# Side-chain replacements in a nanobody against PleD

The target is a domain of PleD, a bacterial response regulator. The site is a shallow collection of helical and loop surfaces, where aromatic and aliphatic side chains lie among acidic ones. All structures and binding outcomes here are computational estimates, and none has been measured.

Target sequence: METPKILVAGTAEPTIRLVREALEPLDYQIVTARAMSVALFLAQKNLPELIVSPLEMLDGDGFSFLYELKLDEELQDIPFVFCLSSQPETQTELQAMKEGATKVVVNSMAPLEFRSLVNPLILDRLTSKGKRQEHTPE

Starting nanobody: QVQLQESGGGLVQPGGSLRLSCAASGSIDSIYRMGWYRQVPGKERELVATIADDGFTNFADSARGRFTISRGNAKNTVYLQMNNLKPEDTAVYYCWSFEHIGRIRFTWGQGTQVTVSS

Co-folded model of the target and the binder:
């Protein structure tokens, strides 16, 4: 029985703090990765229930990261949230949604507001996994 | 493989402009995104801007509004137009490409120096 994991990519301390404050009280484990290459590896290894990403990374960008996740059949359905240091331009938000991001938010939002936005997505995944695991052909 | 060649760096006064160019050669059909990073000595390399095959652009906050990124008529050349340059923009600017050929590959250019000083 594995603790649900949340992957936070990038180096933005305010984003990491937001995610920890919002989600650690719910007994989710927060896994962090500074570089895109490490974030991809940890996504594959940990199969997180949520991925939170900036637009800027040490060896890539958030759109390249999202693209790679969508190519992987095991990772393509994980909710992906861009969490940014400032409000994006409308075209950036539209492109993110077009490429399959679940939400685009800013890291200055309140932790409980962030929780309210993402926890339903996490629970939907955990419930779906439970239904598949509970289904036993007789 | 992809090879990247930067040009256009130099010395400029505060408030001035520079245009950087990057020419890609080799197996360029595998490139999904190109862009620019910069590095100040003693600091980590940081994103400046990227441009995708479909023309979508992404900018770091420090560059948004002052810099533009564009592609030449052929998909193998990328330009960074830098306006209203400030002393804090002084860095080595590296062209970067993101390639997917069954595995993730990143290619870096050799870098071009941009110096903003009076």
């Amino acid at each position: 029985m594995e603790t649900p994991k949340i992957l936070v990519a990038g180096t933005a301390e305010p984003t990491i703090r937001l995610v920890r404050e919002a989600l650690e009280p719910l007994d989710y484990q927060i896994v962090t990765a500074r570089a895109m290459s490490v974030a991809l590896f940890l996504a594959q290894k940990n199969l997180p229930e949520l991925i939170v990403s900036p637009l800027e990374m040490l060896d890539g960008d958030g759109f390249s990261f999202l693209y790679e996740l969508k190519l992987d059949e095991e990772l393509q359905d994980i909710p992906f949230v861009f969490c940014l240091s400032s409000q994006p331009e409308t075209q950036t938000e539209l492109q993110a949604m077009k490429e399959g991001a679940t939400k685009v938010v800013v890291n200055s939002m309140a932790p409980l507001e962030f929780r309210s936005l993402v926890n339903p997505l996490i629970l939907d995944r955990l419930t779906s996994k439970g239904k598949r695991q509970e289904h036993t052909p007789e | 493989q992809v090879q990247l060649q930067e040009s256009g760096g130099g010395l400029v006064q505060p408030g001035g402009s520079l245009r950087l160019s990057c020419a890609a050669s080799g197996s360029i059909d595998s490139i999904y995104r190109m862009g620019w990073y910069r590095q100040v000595p003693g600091k980590e390399r940081e994103l400046v801007a990227t441009i995708a095959d479909d023309g979508f652009t992404n900018f770091a906050d420090s560059a948004r509004g002052r810099f533009t990124i564009s592609r030449g008529n052929a998909k193998n050349t990328v330009y960074l137009q830098m306006n209203n340059l400030k002393p804090e923009d002084t860095a080595v600017y590296y062209c970067w490409s993101f390639e997917h050929i069954g595995r993730i590959r990143f290619t870096w250019g050799q870098g071009t120096q941009v110096t903003v000083s009076s």

Numbering is sequential along each chain rather than following an antibody scheme. Every replacement is in the nanobody, and each step is compared with the baseline, the best design up to that point.

## The CDR3 and CDR1 surfaces

The first step changes tryptophan 96 to phenylalanine in CDR3, and predicted affinity decreases. The tryptophan rests on target Gly60, whereas the variant has no reliable docked structure. Glycine leaves the backbone exposed, and the broad indole probably covers it better than a single ring.

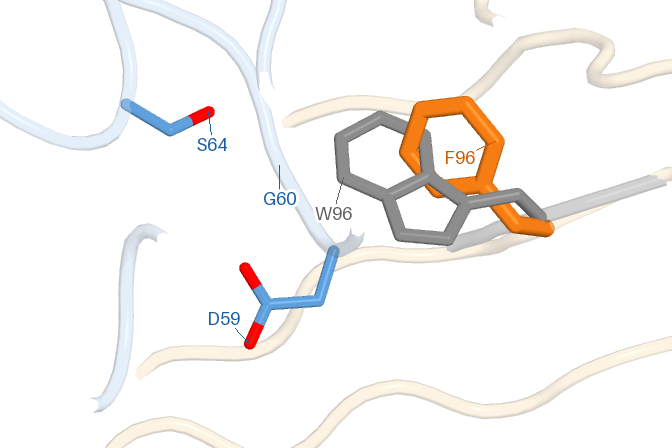
Tryptophan 96 to phenylalanine, overlaid on the baseline pose near target Asp59, Gly60 and Ser64, with the old side chain gray, the new one orange and target residues blue. Dashes in these pictures mark polar contacts in a single prediction; only those that persist from model to model count as bonds in the text.

With arginine 33 to tyrosine in CDR1, the design ranks lower. Arginine lies against target Phe63, hydrogen-bonds to Ser64 and forms a salt bridge with Glu99. Tyrosine cannot supply that charge pairing, which may be why the variant's placement is uncertain.

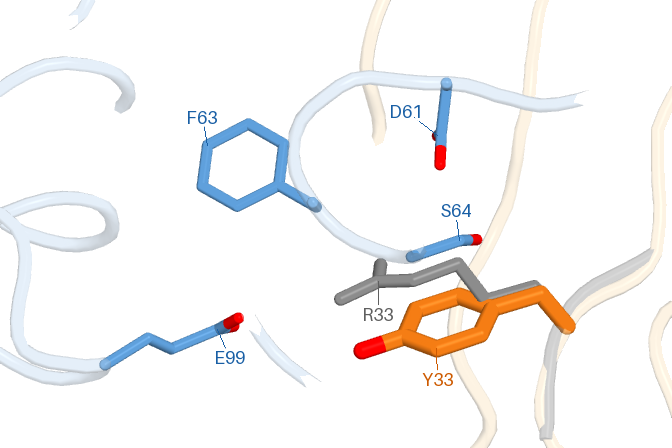
Arginine 33 to tyrosine, overlaid on the baseline pose near target Asp61, Phe63, Ser64 and Glu99.

Changing arginine 103 to glycine in CDR3 increases predicted affinity greatly, and the variant becomes the baseline. Neither residue touches the target consistently, so contacts do not explain the gain. Glycine may let the loop adopt a more suitable shape.

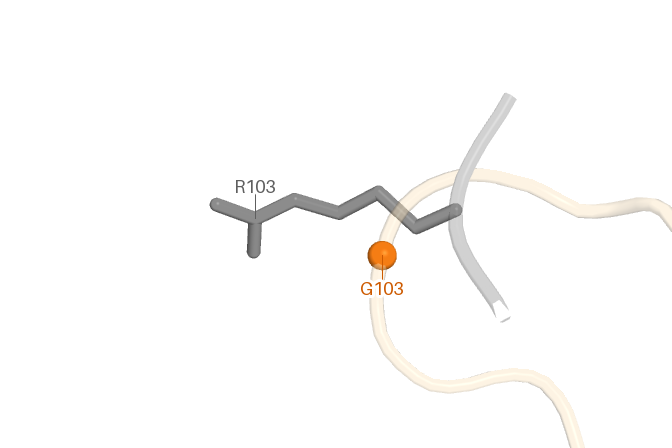
Arginine 103 to glycine, with no target residue near enough to draw.

Arginine 33 to lysine is expected to give a much weaker binder. In this baseline the arginine lies against target Asp61 and Ser64, while the lysine variant cannot be placed with confidence. Charge alone seems insufficient: both lysine and tyrosine lack the flat guanidinium group with its several hydrogen-bond donors.

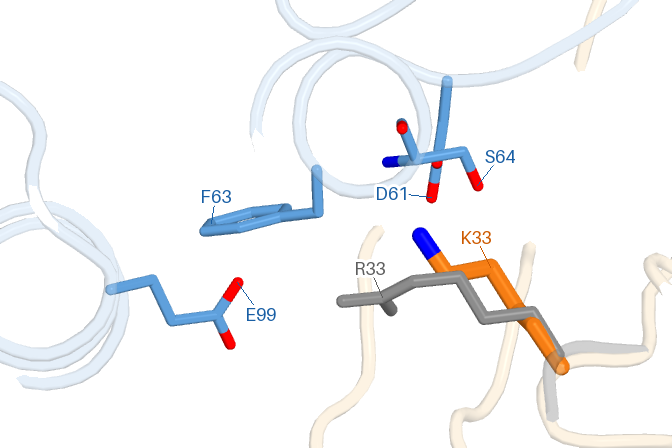
Arginine 33 to lysine, overlaid on the baseline pose near target Asp61, Phe63, Ser64 and Glu99.

## The aromatic patches and their neighbors

Predicted affinity decreases with phenylalanine 56 to histidine in CDR2. Phenylalanine meets target Phe63, Thr92 and Gln95, and the smaller, more polar histidine loses Thr92. Nanobody Arg64 gains a salt bridge to target Glu89 and nanobody Trp96 a hydrogen bond to the target's Asp59 backbone, but framework and CDR2 contacts with target Leu58, Asp61 and Ser85 disappear. The patch appears to prefer a nonpolar ring.

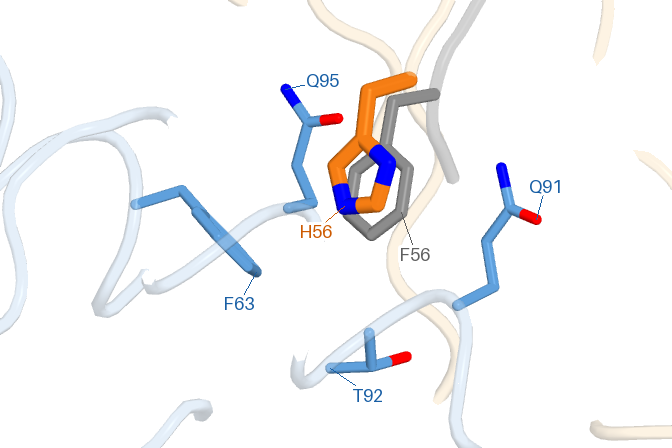
Phenylalanine 56 to histidine, beside target Phe63, Gln91, Thr92 and Gln95.

The next step, phenylalanine 98 to glutamine in CDR3, ranks far lower. The ring sits against target Met36, Ser64 and Glu68, and without it no dependable complex is predicted. A flexible, polar amide is probably a poor substitute beside methionine.

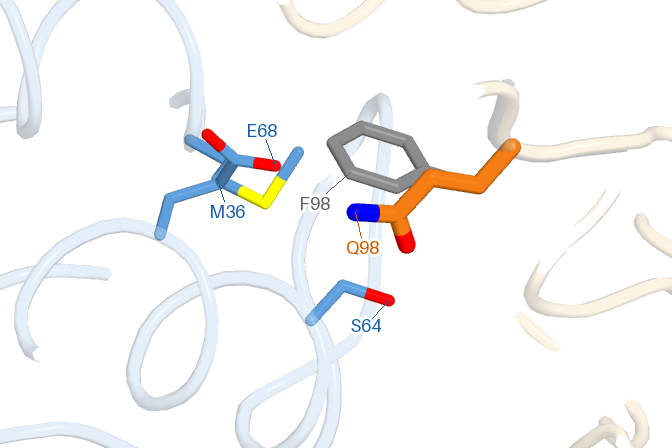
Phenylalanine 98 to glutamine, overlaid on the baseline pose near target Met36, Ser64 and Glu68.

Combining tyrosine 32 to leucine in CDR1 with phenylalanine 98 to serine and histidine 100 to methionine in CDR3 sharply decreases predicted affinity. In the baseline, the tyrosine contacts target Tyr67 and hydrogen-bonds to Glu68, the phenylalanine covers the Met36 patch, and the histidine grazes Leu71. The variant's docking is unreliable. Losing the ring at 98 is a plausible cause given the preceding step, but the three effects cannot be separated.

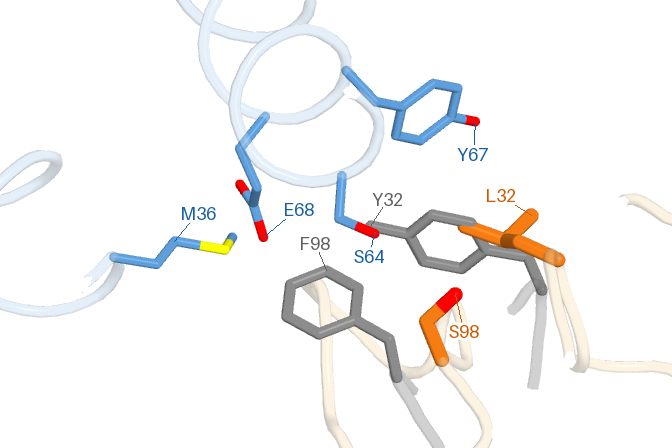
Tyrosine 32 to leucine and phenylalanine 98 to serine, beside target Met36, Ser64, Tyr67 and Glu68.

Asparagine 58 to phenylalanine in CDR2 is expected to make a weaker binder. Asparagine hydrogen-bonds to the target's Leu55 backbone and Asp61, and touches Phe63. Phenylalanine instead leans on target Leu55, Glu56 and Thr92. The salt bridge to target Glu89 appears again, while framework contacts with target Asp61 and Ser85 are lost. The new packing apparently does not repay the missing hydrogen bonds.

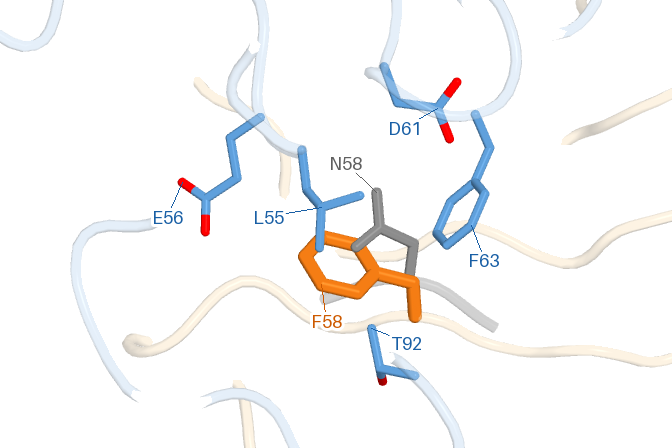
Asparagine 58 to phenylalanine, beside target Leu55, Glu56, Asp61, Phe63 and Thr92.

## The C-terminal side of CDR3

Arginine 105 to glutamine leaves predicted affinity essentially unchanged, and the baseline keeps arginine. Neither side chain holds a steady contact with the target, although nanobody Trp96 picks up a hydrogen bond to the target's Asp59 backbone.

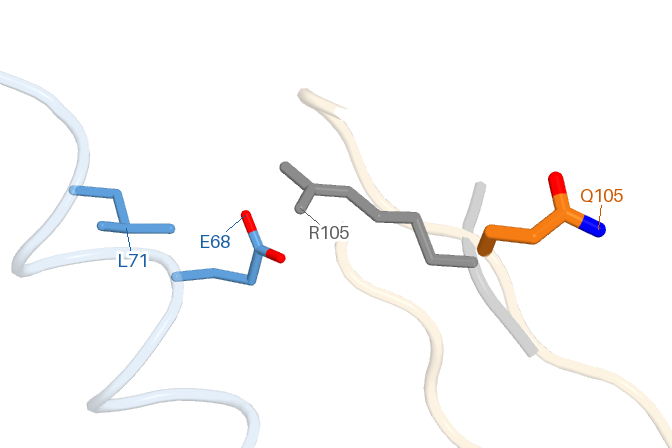
Arginine 105 to glutamine, with target Glu68 and Leu71.

With isoleucine 104 to phenylalanine, the design ranks higher and becomes the baseline. Isoleucine only brushes target Ser37, whereas the ring reaches Ser37, Leu40 and Glu68, probably filling the space between these helices better. Nanobody His100 also gains contact with target Glu68, and nanobody Arg64 and Trp96 form their bonds to target Glu89 and Asp59.

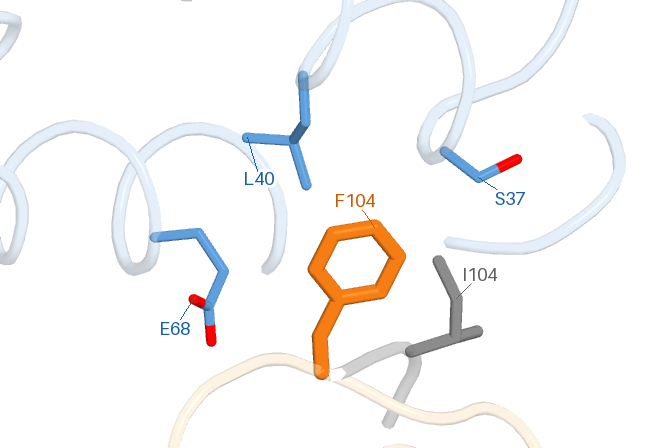
Isoleucine 104 to phenylalanine, beside target Ser37, Leu40 and Glu68.

Predicted affinity increases with phenylalanine 106 to asparagine, which is carried forward. Packing against target Ser37 and Asp59 gives way to a hydrogen bond with the Asp59 backbone, while nanobody Trp96 loses its own bond there. Nanobody Phe104 now also reaches target Met36. A small amide seems to suit this polar edge and may leave room for the neighboring ring.

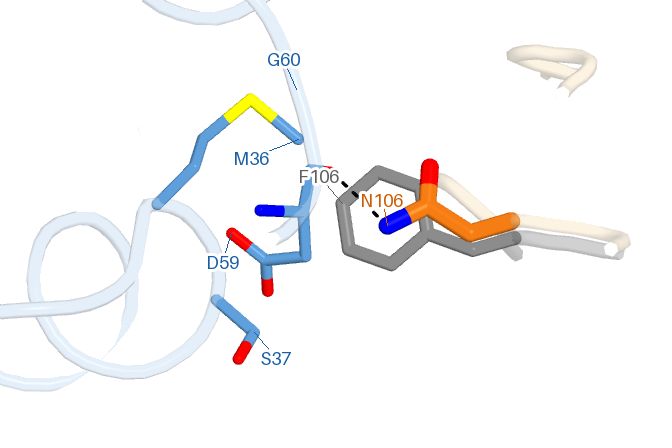
Phenylalanine 106 to asparagine, beside target Met36, Ser37, Asp59 and Gly60.

Changing asparagine 106 to arginine gives a design expected to be a far weaker binder. The asparagine's hydrogen bond to the target's Asp59 backbone has no clear successor, as the variant's position is uncertain. Despite the nearby acid, the long, charged side chain may be hard to accommodate.

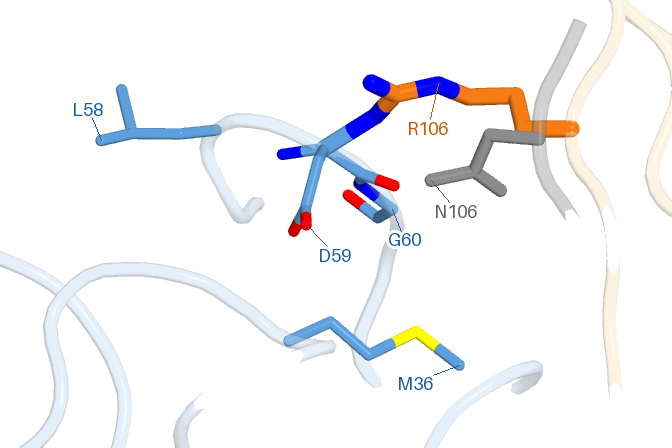
Asparagine 106 to arginine, beside target Met36, Leu58, Asp59 and Gly60.

## Positions across the three loops

One step makes three replacements: isoleucine 28 to threonine and tyrosine 32 to valine in CDR1, and alanine 52 to glycine in CDR2. It ranks higher, and all three enter the baseline. Valine keeps the contact with target Tyr67, while positions 28 and 52 have no lasting contact before or after. Nanobody Arg33 gains packing on target Asp61, and nanobody Asp54 a hydrogen bond to target Gln95. Smaller side chains may help the loops settle, but no single replacement can be credited.

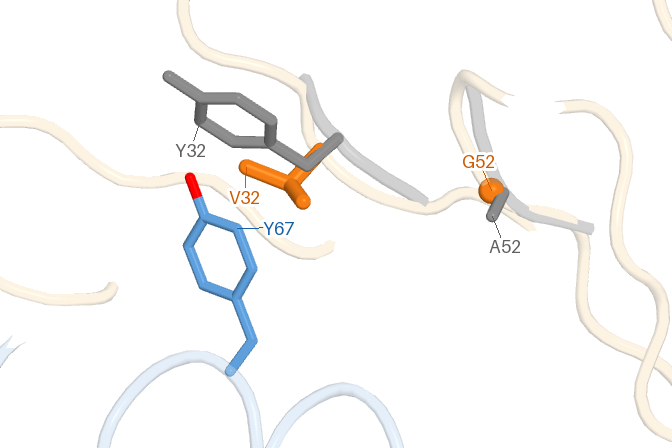
Tyrosine 32 to valine and alanine 52 to glycine, with target Tyr67.

Together, valine 32 to tryptophan, tryptophan 96 to phenylalanine and phenylalanine 104 to valine greatly decrease predicted affinity. Position 32 adds target Ser64 to its Tyr67 contact, but position 96 loses the bond to the Asp59 backbone and scarcely reaches Gly60. Position 104 keeps target Leu40 and Glu68 while releasing Met36 and Ser37. Nanobody Arg33 loses target Phe63 and Ser64, and nanobody Phe98 loses target Tyr67. Shrinking both CDR3 rings plausibly contributes, though crowding at 32 may too.

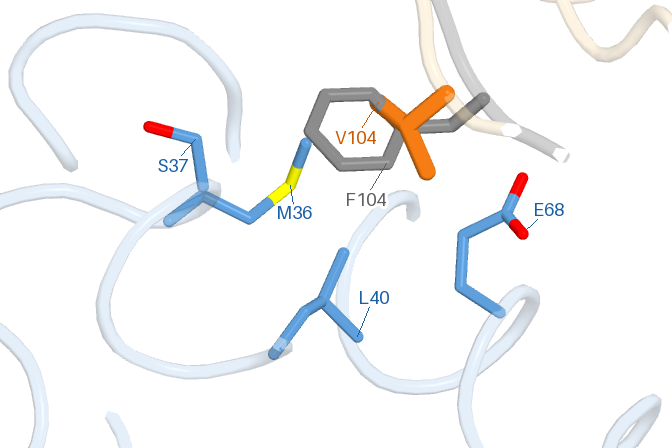
Phenylalanine 104 to valine, beside target Met36, Ser37, Leu40 and Glu68.

Glycine 103 to alanine ranks about level with the baseline, so glycine stays. Both only skim target Glu68. This suggests that the earlier gain came from removing arginine rather than from flexibility unique to glycine.

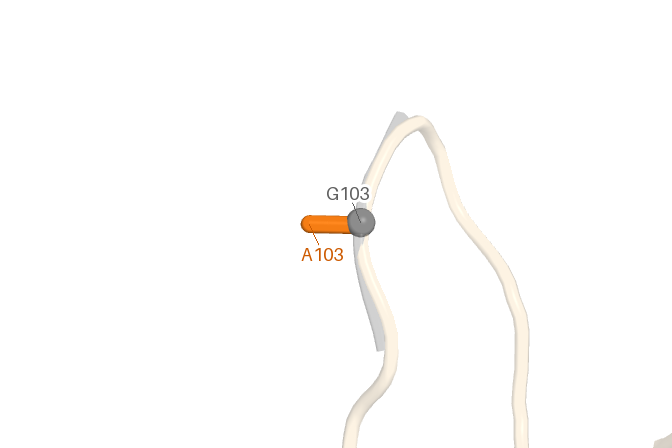
Glycine 103 to alanine, with no target residue near enough to draw.

Valine 32 to proline, phenylalanine 56 to asparagine and tryptophan 96 to tyrosine, made together, are expected to yield a much weaker binder. The original residues engage, respectively, target Tyr67, the patch of Phe63, Gln91, Thr92 and Gln95, and the Asp59–Gly60 backbone. No trustworthy arrangement emerges for the variant. Reduced ring surface or a proline-distorted CDR1 could each be responsible.

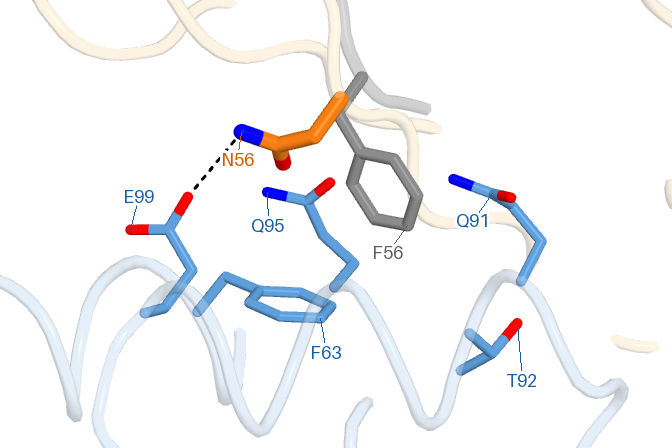
Phenylalanine 56 to asparagine, beside target Phe63, Gln91, Thr92, Gln95 and Glu99.

## The interface as a whole

The best design carries Thr28, Val32, Gly52, Gly103, Phe104 and Asn106. It ranks far higher than the starting nanobody, and its interface is predicted with confidence.

Final nanobody: QVQLQESGGGLVQPGGSLRLSCAASGSTDSIVRMGWYRQVPGKERELVATIGDDGFTNFADSARGRFTISRGNAKNTVYLQMNNLKPEDTAVYYCWSFEHIGGFRNTWGQGTQVTVSS

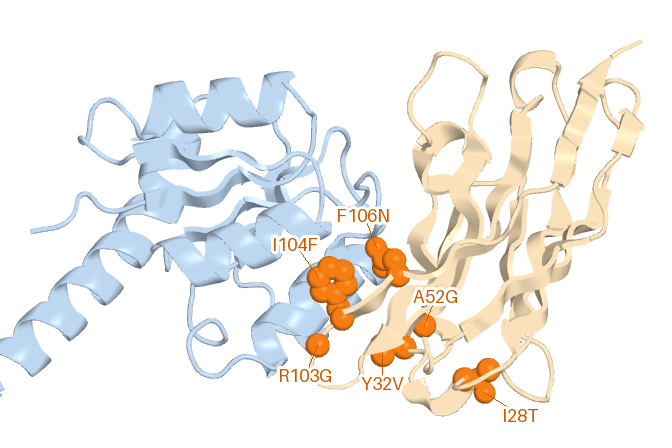
The final complex, with the target pale blue, the nanobody pale orange and side chains that differ from the start as orange spheres.

The predictions favor large aromatic side chains at four nanobody positions: Phe56 on the target's Phe63–Gln95 patch, Trp96 over target Gly60, and Phe98 and Phe104 around target Met36 and Glu68. Along the target's Leu55–Asp61 loop they favor hydrogen-bonding partners, namely nanobody Asn58 and Asn106 for the backbone and Arg33, which forms a salt bridge with target Asp61 in the final model. Nanobody Tyr37, Glu44 and Thr50 add polar contacts but remain untested.

Valine at nanobody position 32 suffices against target Tyr67, and glycine or alanine suits 103. The predictions argue against smaller or more polar substitutes for the four rings, against lysine or tyrosine at 33, and against phenylalanine at 58 or 106. They also disfavor arginine at 103 and 106, even though the site is acidic.